Q: How does a binder grip a site where acidic and basic side chains surround only a few hydrophobic ones? The target is a GNAT family acetyltransferase from Actinomycetes.

Target: MIETQLLDPDDWRLWRQLRHAALREAPSAFGSTYGEWSGAGDTEERWRARLSQVPLNIVLRLDGAPVGMVSGLVRVDDVVELTSMWVAPAGRGKGIGDTAVRAVVDWAGERDVILSVKTGNEPAIRLYRRNGFVDVGPSPEDSGERLMRRRRASTRRP

Starting minibinder: MKTAEELIAELLDAIDNIDDDSSDEDISAVMEFALDYLENHGAALIIPDYLRVSKFFYRYVGRVDPELAEEVRALLKEQRRNFQ

Predicted structure:
Amino acid sequence: MIETQLLDPDDWRLWRQLRHAALREAPSAFGSTYGEWSGAGDTEERWRARLSQVPLNIVLRLDGAPVGMVSGLVRVDDVVELTSMWVAPAGRGKGIGDTAVRAVVDWAGERDVILSVKTGNEPAIRLYRRNGFVDVGPSPEDSGERLMRRRRASTRRP
Amino acid sequence: MKTAEELIAELLDAIDNIDDDSSDEDISAVMEFALDYLENHGAALIIPDYLRVSKFFYRYVGRVDPELAEEVRALLKEQRRNFQ
């Protein structure tokens, strides 16, 4: 059974556990590095701040085991950004990624959803495409990434 | 001597006073202010304020000196790591 768990800042240890696993397992998939979130950068204050400053933080569970994560935040143009997406190897091929994307899309409501994904990350790109995202060009924030967007509704004419 | 909190409030106010009809000189002055803030107070920048600074930067990047644009872009890329 696939379940979603919404986190608050008191859940920082669980978030830290999954974030560390993600950064170790798929370092090329993220802008952040394991080094940035370990040692001096691995503090309770910083983890809590991350969970309080980003409004949506979700852990995906498969049969009670935490196997994935995703976050959502609202940009200033009222577009939702999907970020921190990861599915552990044990959760792959079981709908965890689709559940994670859908949870962010549902949270976004009437708003468009945008994300950045590393060029060449074909499994992630395929996941996003089947969930209605289209490639809209290189990311202006990182040249190694593609920007993908899901529009909530097409223009309606009276 | 102004605190990081006072300076971000001033920077965001300066950004709010910029629009597409603003001169390149006025836009560049605010971009220089953003650069100075990111260089000296970037550790204090919270994600919501980062998003406002980032939106301003990408809207006006083509209207400032390319060297200034590259410096700001590099610091914004460092800041984005806080939520990726």
């Amino acid at each position: 059974m696939i379940e979603t768990q919404l986190l608050d800042p008191d859940d920082w240890r669980l978030w830290r556990q999954l974030r560390h696993a993600a950064l170790r397992e798929a370092p090329s998939a993220f802008g952040s590095t394991y080094g940035e979130w370990s040692g001096a950068g691995d503090t309770e204050e910083r983890w809590r701040a991350r969970l309080s400053q980003v409004p949506l933080n979700i852990v995906l569970r498969l049969d009670g085991a935490p196997v994935g994560m995703v976050s959502g935040l609202v940009r200033v143009d009222d577009v939702v950004e999907l970020t921190s997406m990861w599915v552990a190897p044990a959760g792959r091929g079981k709908g965890i990624g689709d559940t994670a994307v859908r949870a962010v899309v549902d949270w976004a409501g009437e708003r468009d959803v945008i994300l950045s994904v590393k060029t060449g990350n074909e499994p992630a790109i395929r996941l996003y495409r089947r969930n209605g995202f289209v490639d809209v060009g290189p990311s202006p924030e990182d040249s190694g990434e593609r920007l993908m967007r899901r529009r909530r509704a097409s223009t309606r004419r009276p | 001597m102004k605190t990081a909190e006072e300076l971000i409030a001033e920077l965001l106010d300066a950004i709010d006073n910029i629009d597409d009809d603003s001169s390149d000189e006025d836009i560049s002055a605010v971009m220089e202010f953003a650069l100075d803030y990111l260089e000296n107070h970037g550790a204090a920048l919270i994600i919501p304020d980062y998003l406002r600074v980032s939106k301003f930067f990408y809207r006006y990047v083509g209207r400032v000196d390319p060297e200034l644009a590259e410096e700001v872009r590099a610091l914004l890329k460092e800041q984005r790591r806080n939520f990726q």

A: It has to balance charge pairing, hydrogen bonding and packing. All structures and outcomes here are computed, not measured. Each trial is compared with the reference, the best design so far.

Q: Binder Asn82, in helix 4, hydrogen-bonds to target Arg46. Is predicted binding up, down or flat after N82D?

A: Down, and no reliable pose emerges. Aspartate might seem a natural partner for arginine, so the original contact doesn't explain the loss.

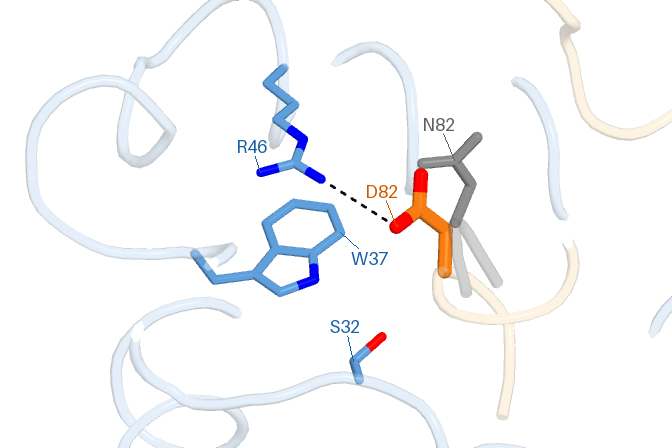
N82D near target Ser32, Trp37 and Arg46, with the old side chain gray, the new one orange and target residues blue. In every panel, a dashed line is a polar contact in that particular model; the text follows the consensus of the predictions, so the two can differ.

Q: G62K/F83W changes two binder loop residues. Gly62 has no lasting contact, while Phe83 rests against target Leu73 and bonds through its backbone to target Thr83 and Ser84. Is this variant predicted to outperform the reference?

A: No, it underperforms, and its placement is uncertain. Tryptophan may be too bulky, but either replacement could be responsible.

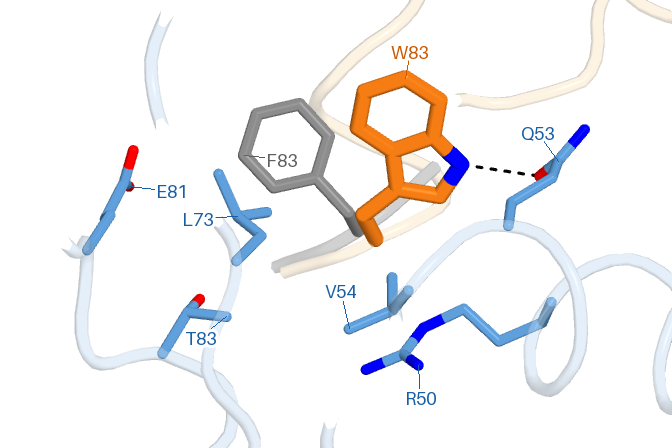
F83W near target Arg50, Leu73 and Thr83.

Q: Binder Leu51, in helix 3, touches target Leu73 and Arg75. What is the predicted verdict on L51W?

A: Detrimental, with no dependable pose. The large indole may not fit against that target strand.

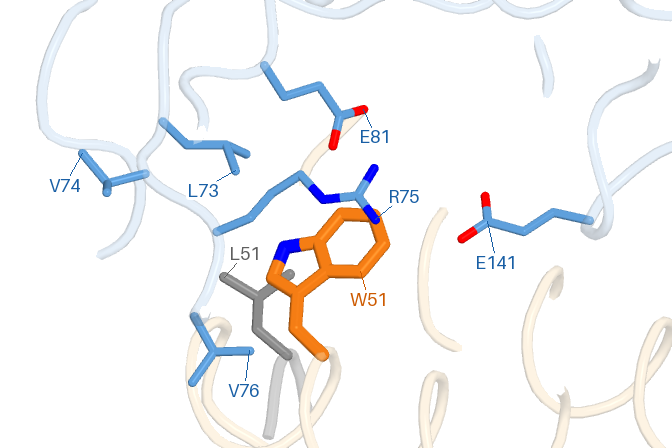
L51W beside target Leu73, Arg75 and Val76.

Q: Binder Arg81 touches target Gly31, bonds to Ser32 and salt-bridges Glu36. The backbone of binder Gln84 bonds to target Arg19 and Ser84. Where does modelled binding go after R81Q/Q84R?

A: Down, without a convincing pose. Losing the salt bridge is a plausible cause, though the two effects aren't separated.

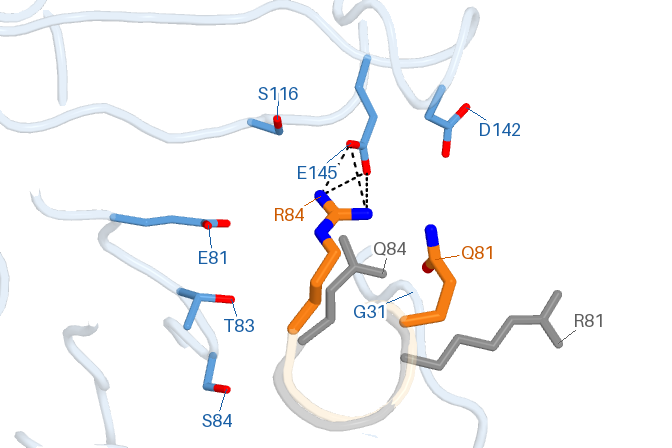
R81Q/Q84R with target Gly31, Glu81 and Ser84.

Q: Binder Ile47 packs against and backbone-bonds to target Gln53, and binder Phe83 meets target Leu73. Is I47V/F83V expected to beat the reference?

A: No, it does worse, and the complex is uncertain. Both side chains shrink, which may cost packing at either spot.

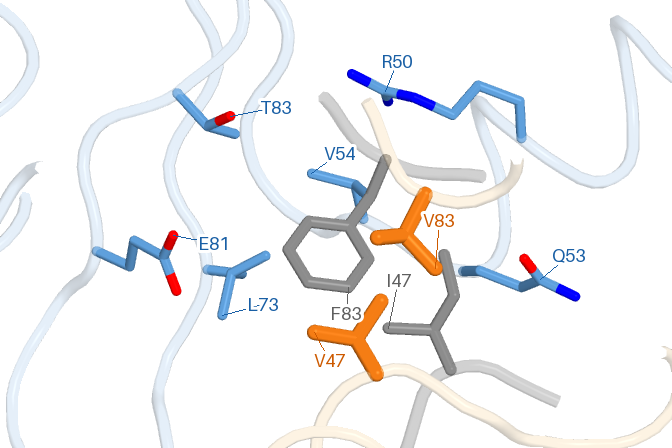
I47V/F83V near target Gln53, Val54 and Leu73.

Q: What is the computed verdict on R81K, replacing the binder arginine that contacts target Gly31, Ser32 and Glu36?

A: Strongly beneficial, and it becomes the reference. Lysine keeps all those contacts, while binder Glu78 comes near the like-charged target Glu36. The contacts don't explain so large a gain, though lysine's smaller charged tip may fit better.

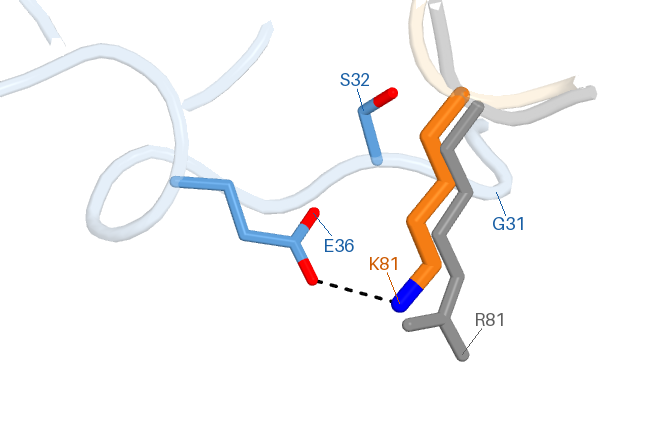
R81K beside target Gly31, Ser32 and Glu36.

Q: Binder Lys55 lies against target Val76, and the binder's terminal Gln84 bonds to target Arg19 and Ser84. Is predicted binding up, down or flat after K55H/Q84K?

A: Far up, and both replacements join Lys81 in the reference. His55 still touches Val76. Lys84 salt-bridges target Glu81, and its backbone bonds to target Arg19 and Ser32. Nearby, the binder's Lys81 backbone gains a bond to target Trp37. The new charge pair is a likely contributor, but neither replacement is tested alone.

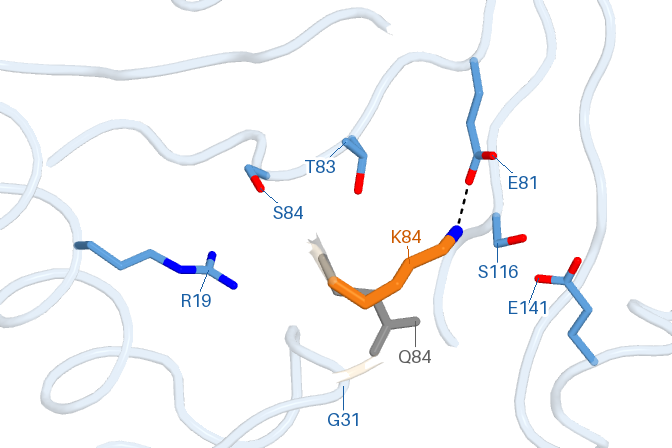
Q84K among target Arg19, Glu81 and Ser84.

Q: Binder Tyr58 covers target Pro140 and Glu141, and binder Lys81 pairs with target Glu36. Does Y58A/K81E outperform the reference in the predictions?

A: No, it underperforms. Ala58 reaches only Pro140, while the new glutamate loses the salt bridge and sits near target Asp142. Reduced packing and charge repulsion could both contribute.

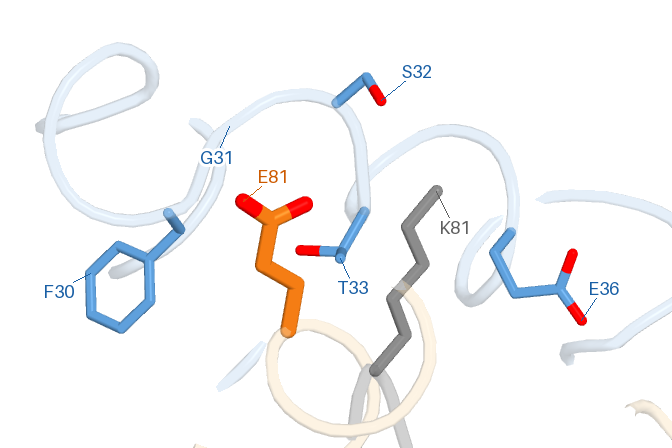
K81E near target Gly31, Ser32 and Glu36.

Q: Binder Leu51 now touches target Leu73, and binder Arg80 leans on target Glu141 and bonds to its backbone. What is the modelled verdict on L51Y/R80H?

A: Strongly detrimental. Tyr51 spreads across target Leu73, Arg75 and Val76, and both new residues hydrogen-bond to target Glu81. However, binder Ile46 and Pro48 lose touch with target Gln53, so the added contacts may come at the expense of fit elsewhere.

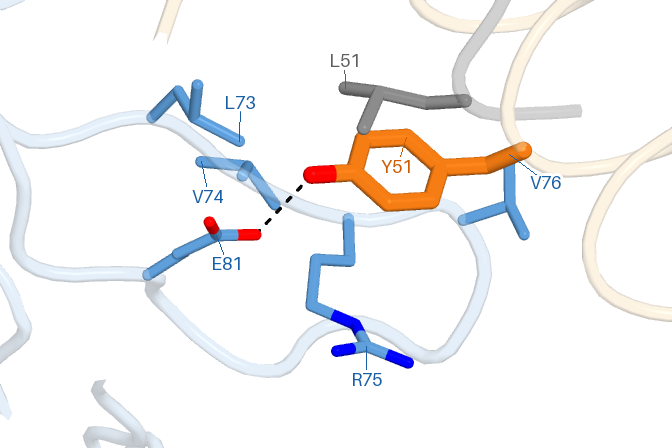
L51Y against target Leu73, Arg75, Val76 and Glu81.

Q: Binder Arg52 and His55 both contact target Val76. Which way does predicted binding move with R52Y/H55W?

A: Far down. Both new rings still touch Val76, while binder Lys81 loses its bond to target Trp37. The contacts give no clear cause, but one small valine may offer little to two bulky aromatics.

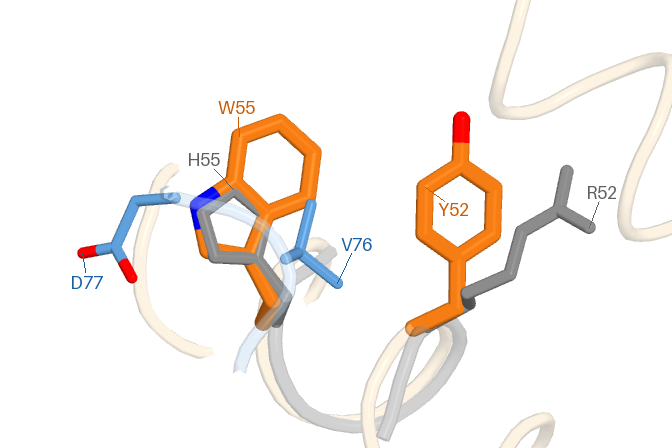
R52Y/H55W beside target Val76 and Asp77.

Q: Binder Ile47 sits against target Gln53 and Val54, and binder Ser54 only grazes target Arg75 and Glu141. Is I47V/S54Q predicted to outperform the reference?

A: No, it falls short. Gln54 hydrogen-bonds to Arg75 and Glu141, but Val47 no longer reaches target Val54. Lost hydrophobic packing may outweigh the polar bonds, though the replacements can't be judged separately.

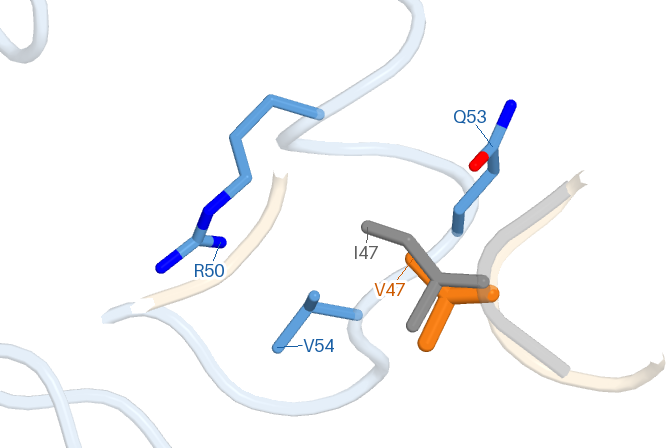
I47V near target Arg50, Gln53 and Val54.

Q: Y58A/K84L replaces the binder's ring on target Pro140 and Glu141, along with the lysine paired with target Glu81. What verdict do the predictions give?

A: Strongly detrimental, and the binder shifts position. Leu84 finds target Leu73 but gives up the salt bridge and the bonds to target Ser32, while Ala58 keeps only Pro140. Losses at both positions may matter.

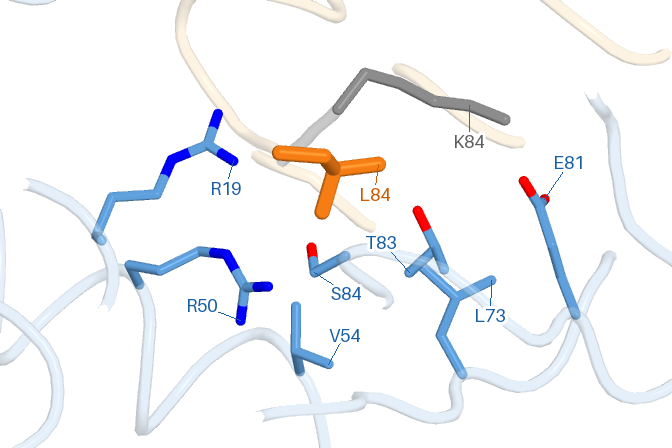
K84L among target Arg19, Leu73 and Glu81.

Q: Binder Phe83 now nestles against target Arg50 and Leu73, with backbone bonds to target Thr83 and Ser84. Is computed binding up, down or flat after F83Y?

A: Flat, so the reference stays. Tyr83 keeps the packing and adds hydrogen bonds to target Arg75 and Glu81, though the backbone bond to Thr83 goes. The new bonds may merely repay the cost of taking the hydroxyl out of water.

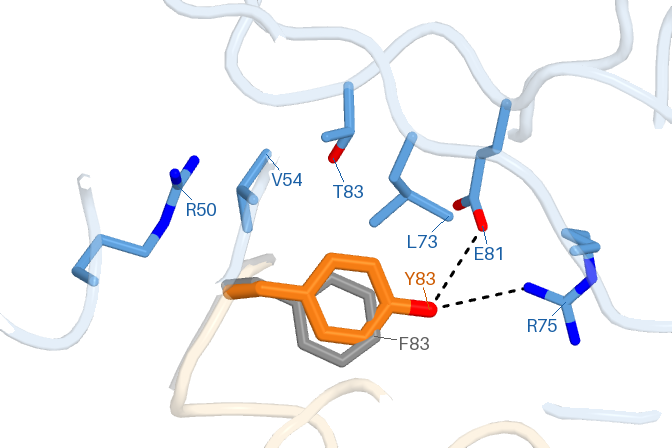
F83Y with target Arg50, Leu73, Arg75 and Glu81.

Q: F83N replaces that same ring on target Arg50 and Leu73. Is it expected to outperform the reference?

A: No, it underperforms by a wide margin. Asn83 keeps only the backbone bond to target Ser84. Since tyrosine is tolerated, the likely cause is loss of the ring's packing.

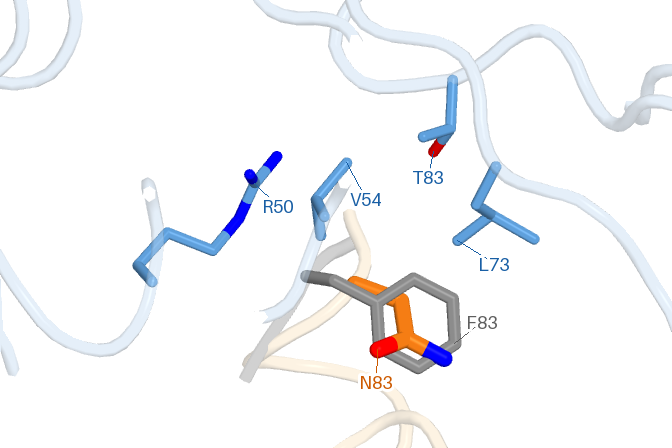
F83N near target Arg50, Leu73 and Thr83.

Q: Binder Lys81 touches target Ser32, salt-bridges Glu36 and backbone-bonds to Trp37. What is the predicted verdict on K81R?

A: Detrimental. Arginine keeps the salt bridge but loses the Trp37 bond. Lysine is preferred in both backgrounds, suggesting that shape matters here as well as charge.

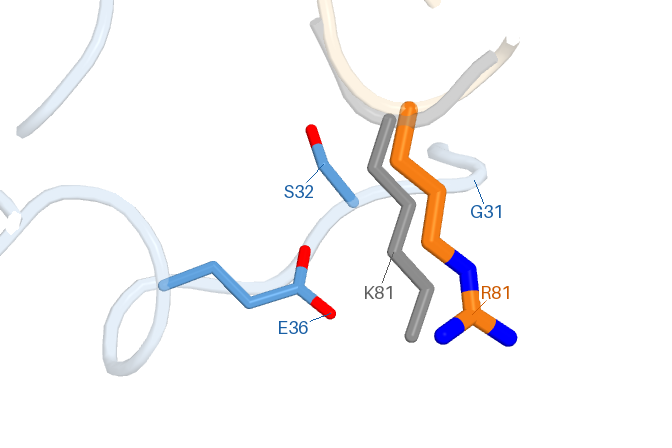
K81R beside target Gly31, Ser32 and Glu36.

Q: Which design is best overall?

A: The one carrying K55H/R81K/Q84K, which is predicted to bind far better than the start, with a confidently modelled interface.

Its sequence: MKTAEELIAELLDAIDNIDDDSSDEDISAVMEFALDYLENHGAALIIPDYLRVSHFFYRYVGRVDPELAEEVRALLKEQRKNFK

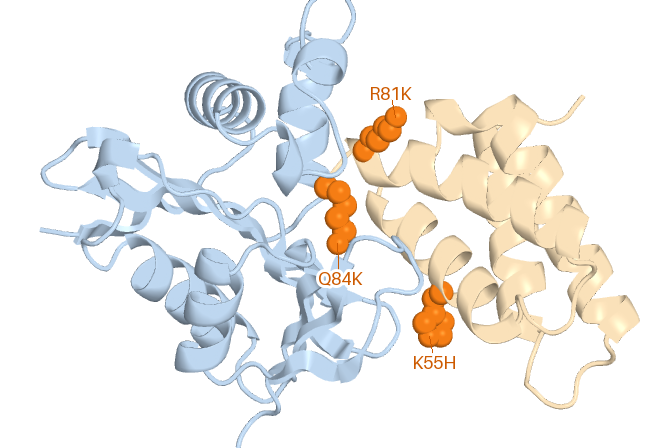
The whole final complex, with the target pale blue, the binder pale orange and the side chains changed by K55H/R81K/Q84K as orange spheres.

Q: What does this target want from a binder?

A: At the binder's C-terminal end, the predictions favor lysines at 81 and 84, facing target Glu36 and Glu81. Between them they favor a neutral Asn82 for target Arg46, and phenylalanine or tyrosine at 83 against target Arg50 and Leu73. Along helix 3, they favor Ile47 on target Gln53 and Val54, Leu51 on Leu73, Arg52 and His55 on Val76, and Tyr58 on Pro140 and Glu141, where binder Arg80 also rests. Support for binder positions 47, 52, 55, 58, 80 and 84 comes only from paired replacements.

The predictions disfavor acidic residues at binder positions 81 and 82, arginine at 81, small side chains at 83, and bulky aromatics at 51 or at 52 and 55 together. Extra hydrogen bonds alone are no guarantee of better predicted binding.